Biochemist: The target is a bacterial glycosyltransferase family 2 protein, with this sequence: MEDLVSIVVPVYNVEKYLKKSIESILNQTYDNLEVLLVDDGSTDSSGEICDSFIKVDSRIRVFHKENGGLSDARNFGIEHMKGQYVSFIDGDDYISKDYVWKLYHSLKNNNSEVSICSFFIG

The starting minibinder is: REIRVVVILDNDEEIVGSLPADVLEPLLRRGRPSASPDEVVLRAGDRTIRFPVPGNRAPTREAAFLVRVR

Every structure here is modelled, so each effect on binding is a prediction rather than a measurement.

Is swapping the binder's valine 6 to arginine worth keeping?

Structural biologist: No, predicted binding declines sharply. Val6, on the binder's first strand, packs against target Ser106, Asn110, Ser112 and Ser115, while its backbone hydrogen-bonds to target Val114 and Ile116. The mutant has no reliable binding pose. A long, charged side chain probably cannot fit that snug site without disturbing the strand pairing.

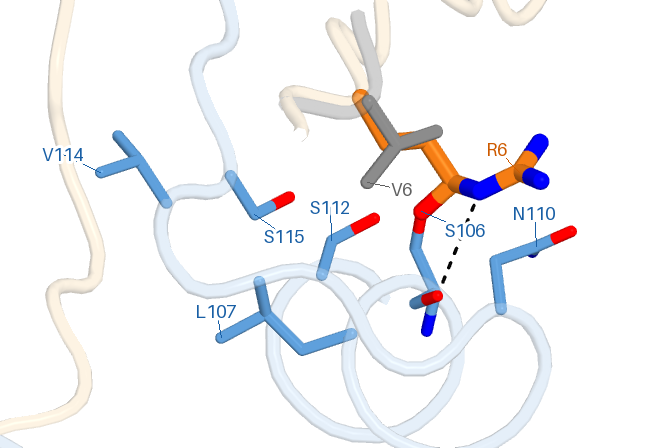
Valine 6 to arginine, with the old side chain gray, the new one orange, and target residues blue, including Ser106, Asn110 and Ser115. Each close-up shows one of several predicted models, with close polar atoms joined by dashes; the description keeps to bonds found in a majority of the models.

Biochemist: Is valine 7 to lysine, next along the binder, a favourable swap?

Structural biologist: No, it is predicted to be strongly unfavourable. Val7 rests against target Ile116, and with lysine there the complex cannot be modelled with confidence. The likely cost is putting a charge where two hydrophobic side chains meet.

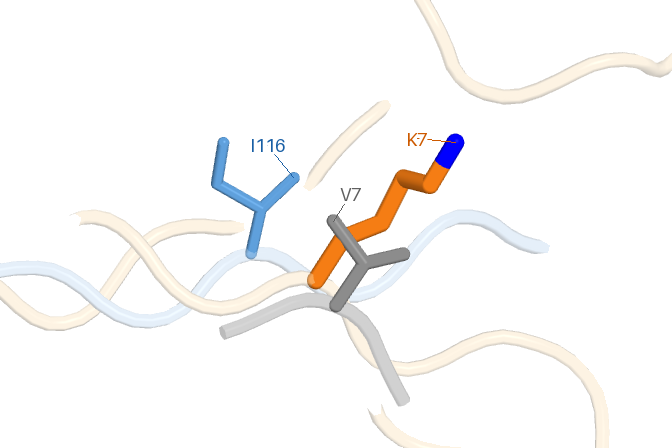
Valine 7 to lysine, beside target Ile116.

Biochemist: Up, down or flat: binding after glutamate 62 to arginine plus leucine 66 to tryptophan?

Structural biologist: Down, in the prediction. The binder's loop residue Glu62 lies near the like charges of target Asp90 and Asp93. Leu66, on its sixth strand, nestles among target Tyr85, Leu103, Tyr104 and Leu107. Arginine should suit the aspartates, whereas tryptophan may be too bulky, but the mutant's pose is uncertain and the two effects cannot be separated.

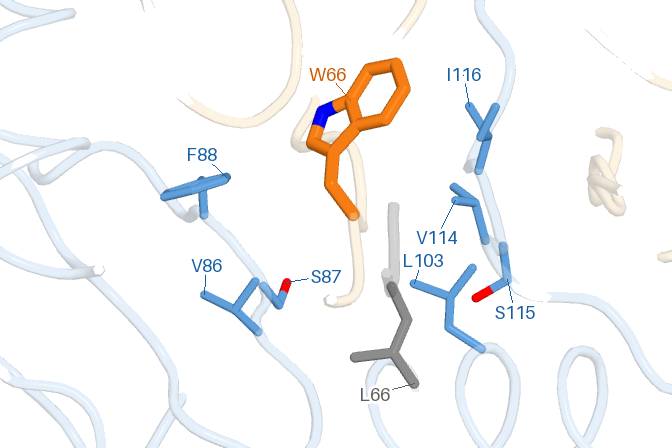
Leucine 66 to tryptophan, with target residues including Phe88, Leu103 and Ser115.

Biochemist: Rate alanine 63 to glycine: helps, hurts or neutral?

Structural biologist: Neutral, as modelled. Either residue in this binder loop only grazes target Cys117 and Phe119, so the methyl group seems to contribute little. Binder Phe65 picks up a contact with target Phe88, to no clear benefit, and the swap is left out.

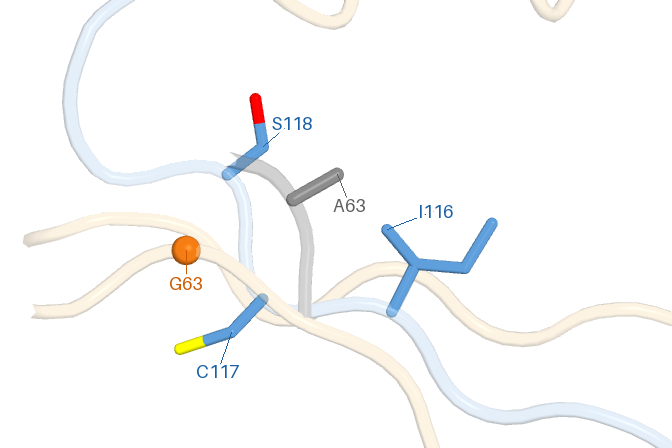
Alanine 63 to glycine, near target Ile116, Cys117 and Ser118.

Biochemist: Consider arginine 50 to leucine with valine 67 to isoleucine. Do they raise, lower or preserve binding?

Structural biologist: They lower predicted binding. Arg50, on the binder's fifth strand, has no lasting target contact. Val67, on the sixth, pairs its backbone with target Val86 and leans on target Val114. The mutant gives no trustworthy pose. Isoleucine might crowd the interface, or losing arginine might unsettle the binder's own fold.

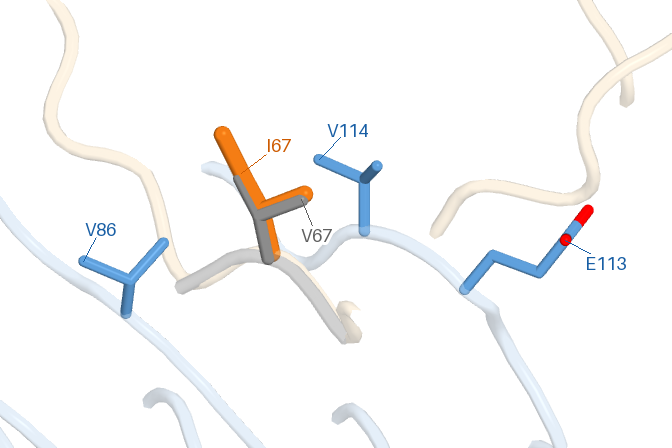
Valine 67 to isoleucine, with target Val86, Glu113 and Val114.

Biochemist: Would a mutant with aspartate 12 to glutamate and phenylalanine 65 to methionine beat the current lead?

Structural biologist: Probably not; they are predicted to be even. On the binder's second strand, Glu12 keeps the salt bridge that Asp12 makes with target Lys102. On the sixth, Met65 keeps phenylalanine's packing against target Ile116 and its backbone hydrogen bond to target Ser87. Similar chemistry appears to do the same job, and neither swap is kept.

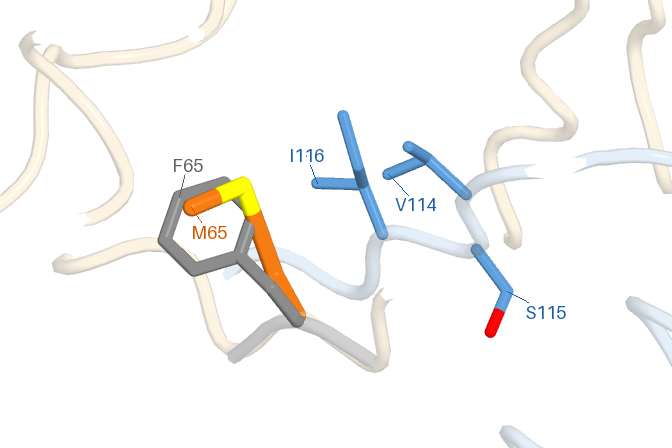
Phenylalanine 65 to methionine, with target Val114, Ser115 and Ile116.

Biochemist: Would isoleucine 49 to lysine be worth adopting?

Structural biologist: No, computed binding declines. Neither residue, on the binder's fifth strand, makes steady contact with the target. Elsewhere, binder Leu24 gains packing against target Val114, and binder Phe65 against target Phe88, so the contacts don't explain the loss. Perhaps the isoleucine supports the binder's fold.

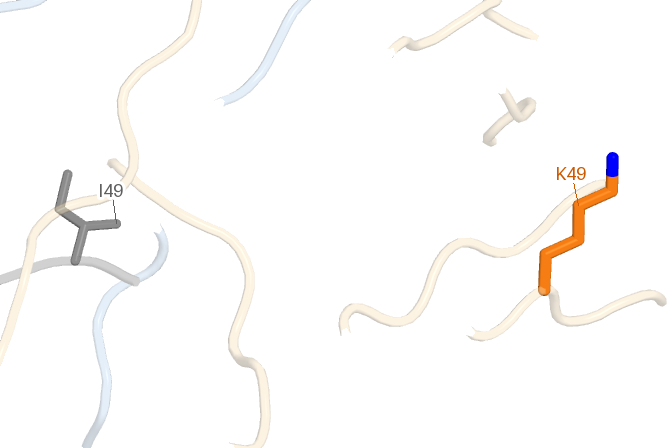
Isoleucine 49 to lysine, with the old binder laid onto the new pose and no target residue close enough to draw.

Biochemist: Is arginine 68 to isoleucine favourable?

Structural biologist: No, the prediction is unfavourable. Arg68, on the binder's sixth strand, lies against target Tyr85 and Glu113 and pairs with the glutamate's backbone. With isoleucine, the binder's placement becomes uncertain. A long, positive side chain plausibly suits those aromatic and acidic neighbours better than a short, branched one.

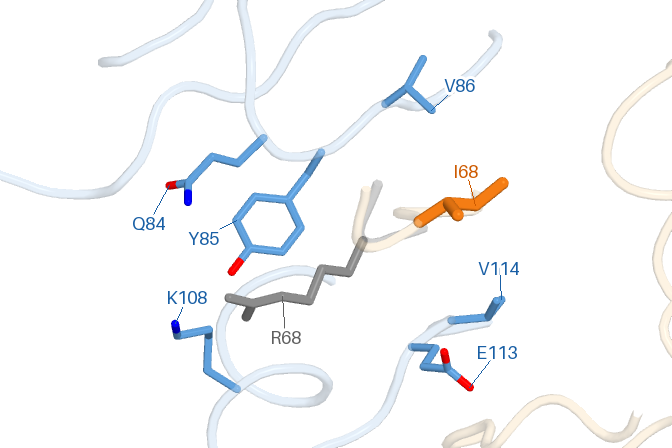
Arginine 68 to isoleucine, with target residues including Tyr85 and Glu113.

Biochemist: Does binding go up, down or stay flat after glutamate 62 to arginine with leucine 66 to histidine?

Structural biologist: Far down, by the prediction. No dependable pose shows whether binder Arg62 reaches the target's aspartates, or what replaces the hydrophobic packing of binder Leu66. The earlier tryptophan mutant also carries Arg62 and loses less, which suggests that polar histidine suits this site even less than a bulky hydrophobic ring does.

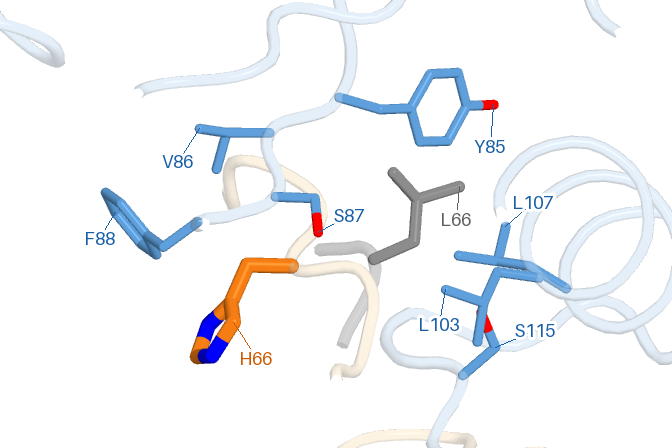
Leucine 66 to histidine, with the mutant laid onto the earlier design's pose near target Tyr85, Leu103 and Leu107.

Biochemist: How does arginine 30 to aspartate with valine 53 to leucine rate: helps, hurts or neutral?

Structural biologist: It helps predicted binding greatly, and this mutant replaces the starting design as the current lead. Both positions are in binder loops. Arg30 packs against target Arg74 and hydrogen-bonds to it through the backbone, but that brings positive charges together. Asp30 only brushes target Ser71 and Arg74. Leu53 just reaches target Ser118, whereas Val53 has no steady contact.

Elsewhere, the backbone of binder Leu27 now hydrogen-bonds to target Arg74, binder Leu28 packs against target Phe88, and binder Asp10 against target Phe119. Relieving the repulsion may let the binder settle more closely, though neither swap can be credited alone.

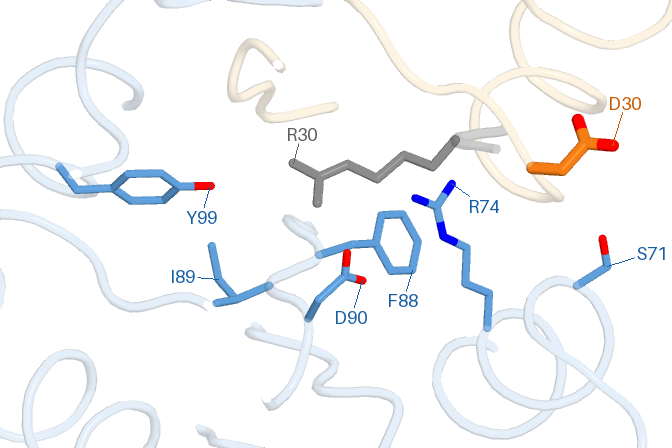
Arginine 30 to aspartate, with target residues including Ser71, Arg74 and Phe88.

Biochemist: Take aspartate 30 to valine with phenylalanine 65 to tyrosine. Is binding raised, lowered or preserved?

Structural biologist: Lowered, as modelled, so both swaps are dropped. Binder Val30, like the aspartate, only skims target Ser71 and Arg74. Binder Tyr65 keeps phenylalanine's contacts with target Ser87, Phe88 and Ile116 and adds a hydrogen bond to Arg74. However, the binder's helix loses its backbone hydrogen bonds from Leu27 to target Arg74 and from Arg29 to target Ser71. The new hydroxyl may compete for Arg74, or the missing negative charge may matter.

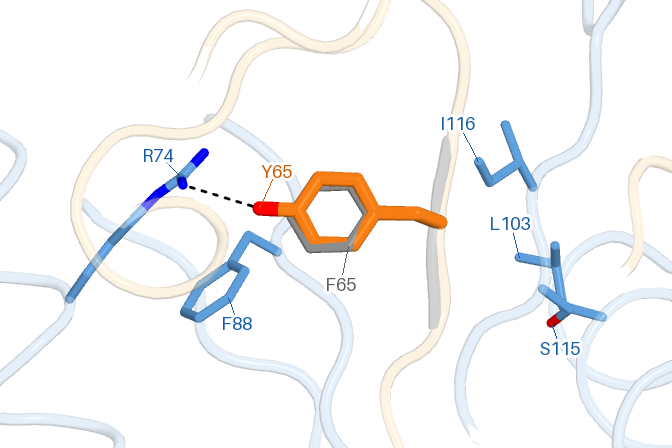
Phenylalanine 65 to tyrosine, with target residues including Arg74, Phe88 and Ile116.

Biochemist: If the proline 33 to valine mutant were built, would it beat the current lead?

Structural biologist: Most likely, yes; predicted binding improves, and it becomes the current lead. Pro33, on the binder's third strand, hardly reaches target Ile116. Val33 packs against it, and binder Val7 regains its contact with the same residue. Valine favours strand geometry, which probably helps bring hydrophobic side chains around that isoleucine.

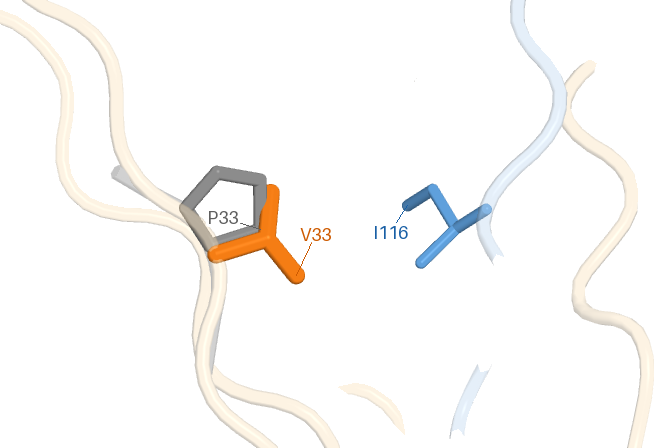
Proline 33 to valine, beside target Ile116.

Biochemist: Is alanine 64 to leucine worth keeping?

Structural biologist: Not especially; predicted binding barely changes, so alanine stays. Ala64, on the binder's sixth strand, touches target Tyr99 and pairs with the backbone of target Cys117. Leucine does both and also reaches target Ile89 and Ile95. There seems to be room here, but little reward for filling it.

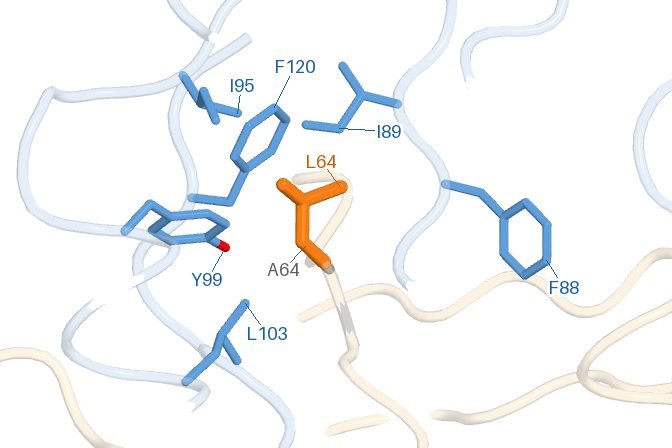
Alanine 64 to leucine, with target residues including Ile89, Ile95 and Tyr99.

Biochemist: Is leucine 24 to lysine with arginine 57 to valine a favourable pair?

Structural biologist: It is predicted to be neutral, and is not carried forward. In the binder's helix, Leu24 only grazes target Val114, while Lys24 forms a salt bridge with target Glu113. In a binder loop, Val57 brushes target Ser118, where Arg57 has no lasting contact. Binder Arg70 also gains packing against target Gly83. The salt bridge may only repay the cost of taking its charges away from water.

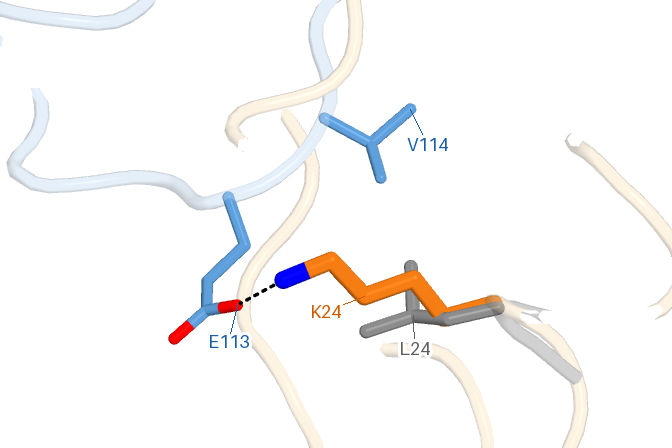
Leucine 24 to lysine, with target Glu113 and Val114.

Biochemist: Up, down or flat for arginine 61 to glutamate with alanine 64 to leucine?

Structural biologist: Flat, in the prediction, so the current lead stands. The binder's loop residue Arg61 lightly touches target Phe120, and Glu61 has no steady partner. Binder Leu64 keeps alanine's contacts, adding packing against target Ile95 and a backbone hydrogen bond to target Tyr99. Since leucine alone is also neutral, the charge at position 61 seems to matter little.

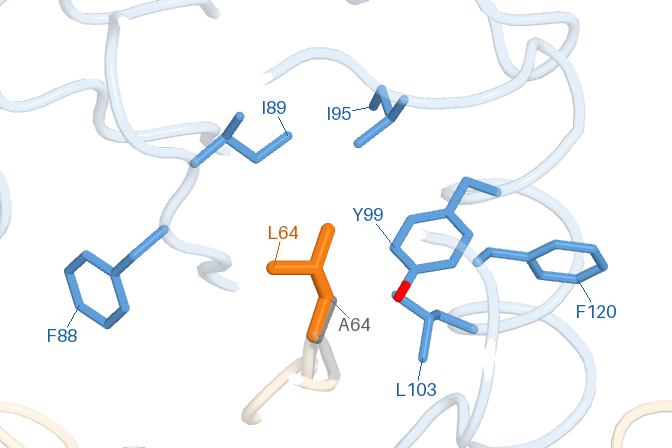
Alanine 64 to leucine, with target residues including Ile95, Tyr99 and Phe120.

Biochemist: Rate alanine 35 to arginine with alanine 64 to leucine: helps, hurts or neutral?

Structural biologist: Neutral, as computed, and neither is kept. On the binder's third strand, Arg35 rests against target Ser118 just as alanine does. Binder Leu64 here simply retains alanine's contacts with target Tyr99 and Cys117. The larger side chains appear to be tolerated without finding new partners.

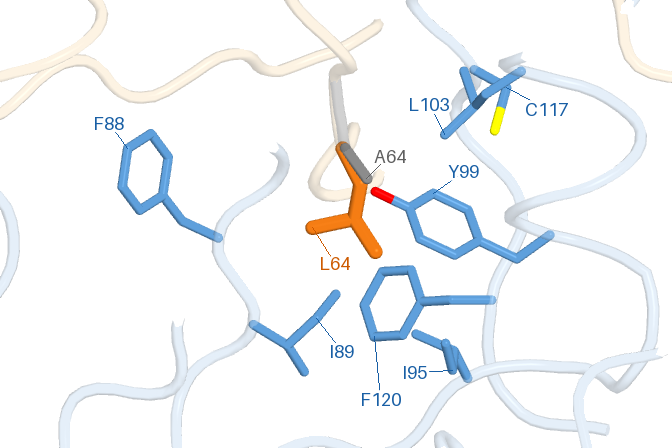
Alanine 64 to leucine, with target residues including Tyr99, Leu103 and Cys117.

Biochemist: Which design comes out best overall?

Structural biologist: The one carrying arginine 30 to aspartate, proline 33 to valine and valine 53 to leucine. It is predicted to bind far better than the start, and its interface is modelled with confidence. Its sequence is: REIRVVVILDNDEEIVGSLPADVLEPLLRDGRVSASPDEVVLRAGDRTIRFPLPGNRAPTREAAFLVRVR

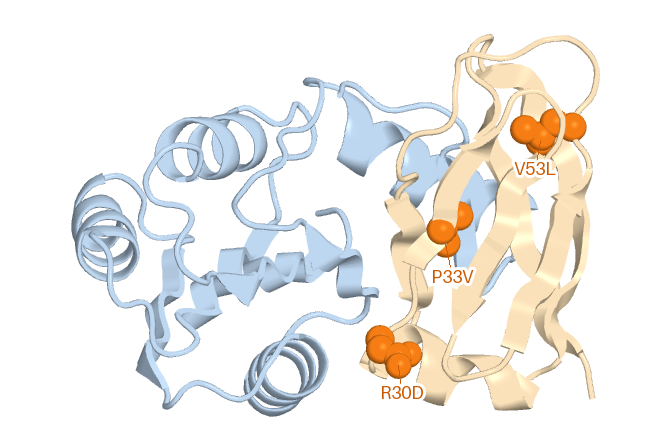
The whole final complex, with the target pale blue, the binder pale orange, and the side chains that differ from the start as orange spheres.

Biochemist: What does this target want from a binder?

Structural biologist: The predictions favour backbone pairing: the binder's first and sixth strands both join the target stretch from Glu113 to Ser118, and the sixth also pairs with target Val86. Along those strands, they favour compact hydrophobic residues at binder positions 6 and 7, arginine over isoleucine at 68 and, judging from paired swaps, leucine at 66. Valine at binder position 33 adds packing against target Ile116. Either acidic residue at 12 serves target Lys102, and phenylalanine or methionine appears to suit 65.

They also favour aspartate over arginine at binder position 30, near target Arg74, together with leucine at 53, in a pose where the binder's helix hydrogen-bonds to target Ser71 and Arg74. They disfavour positive charges at binder positions 6, 7 and 49, and probably tryptophan or histidine at 66. Extra contacts alone are not enough: neither a larger side chain at 64 nor the mutant with a salt bridge from 24 improves predicted binding.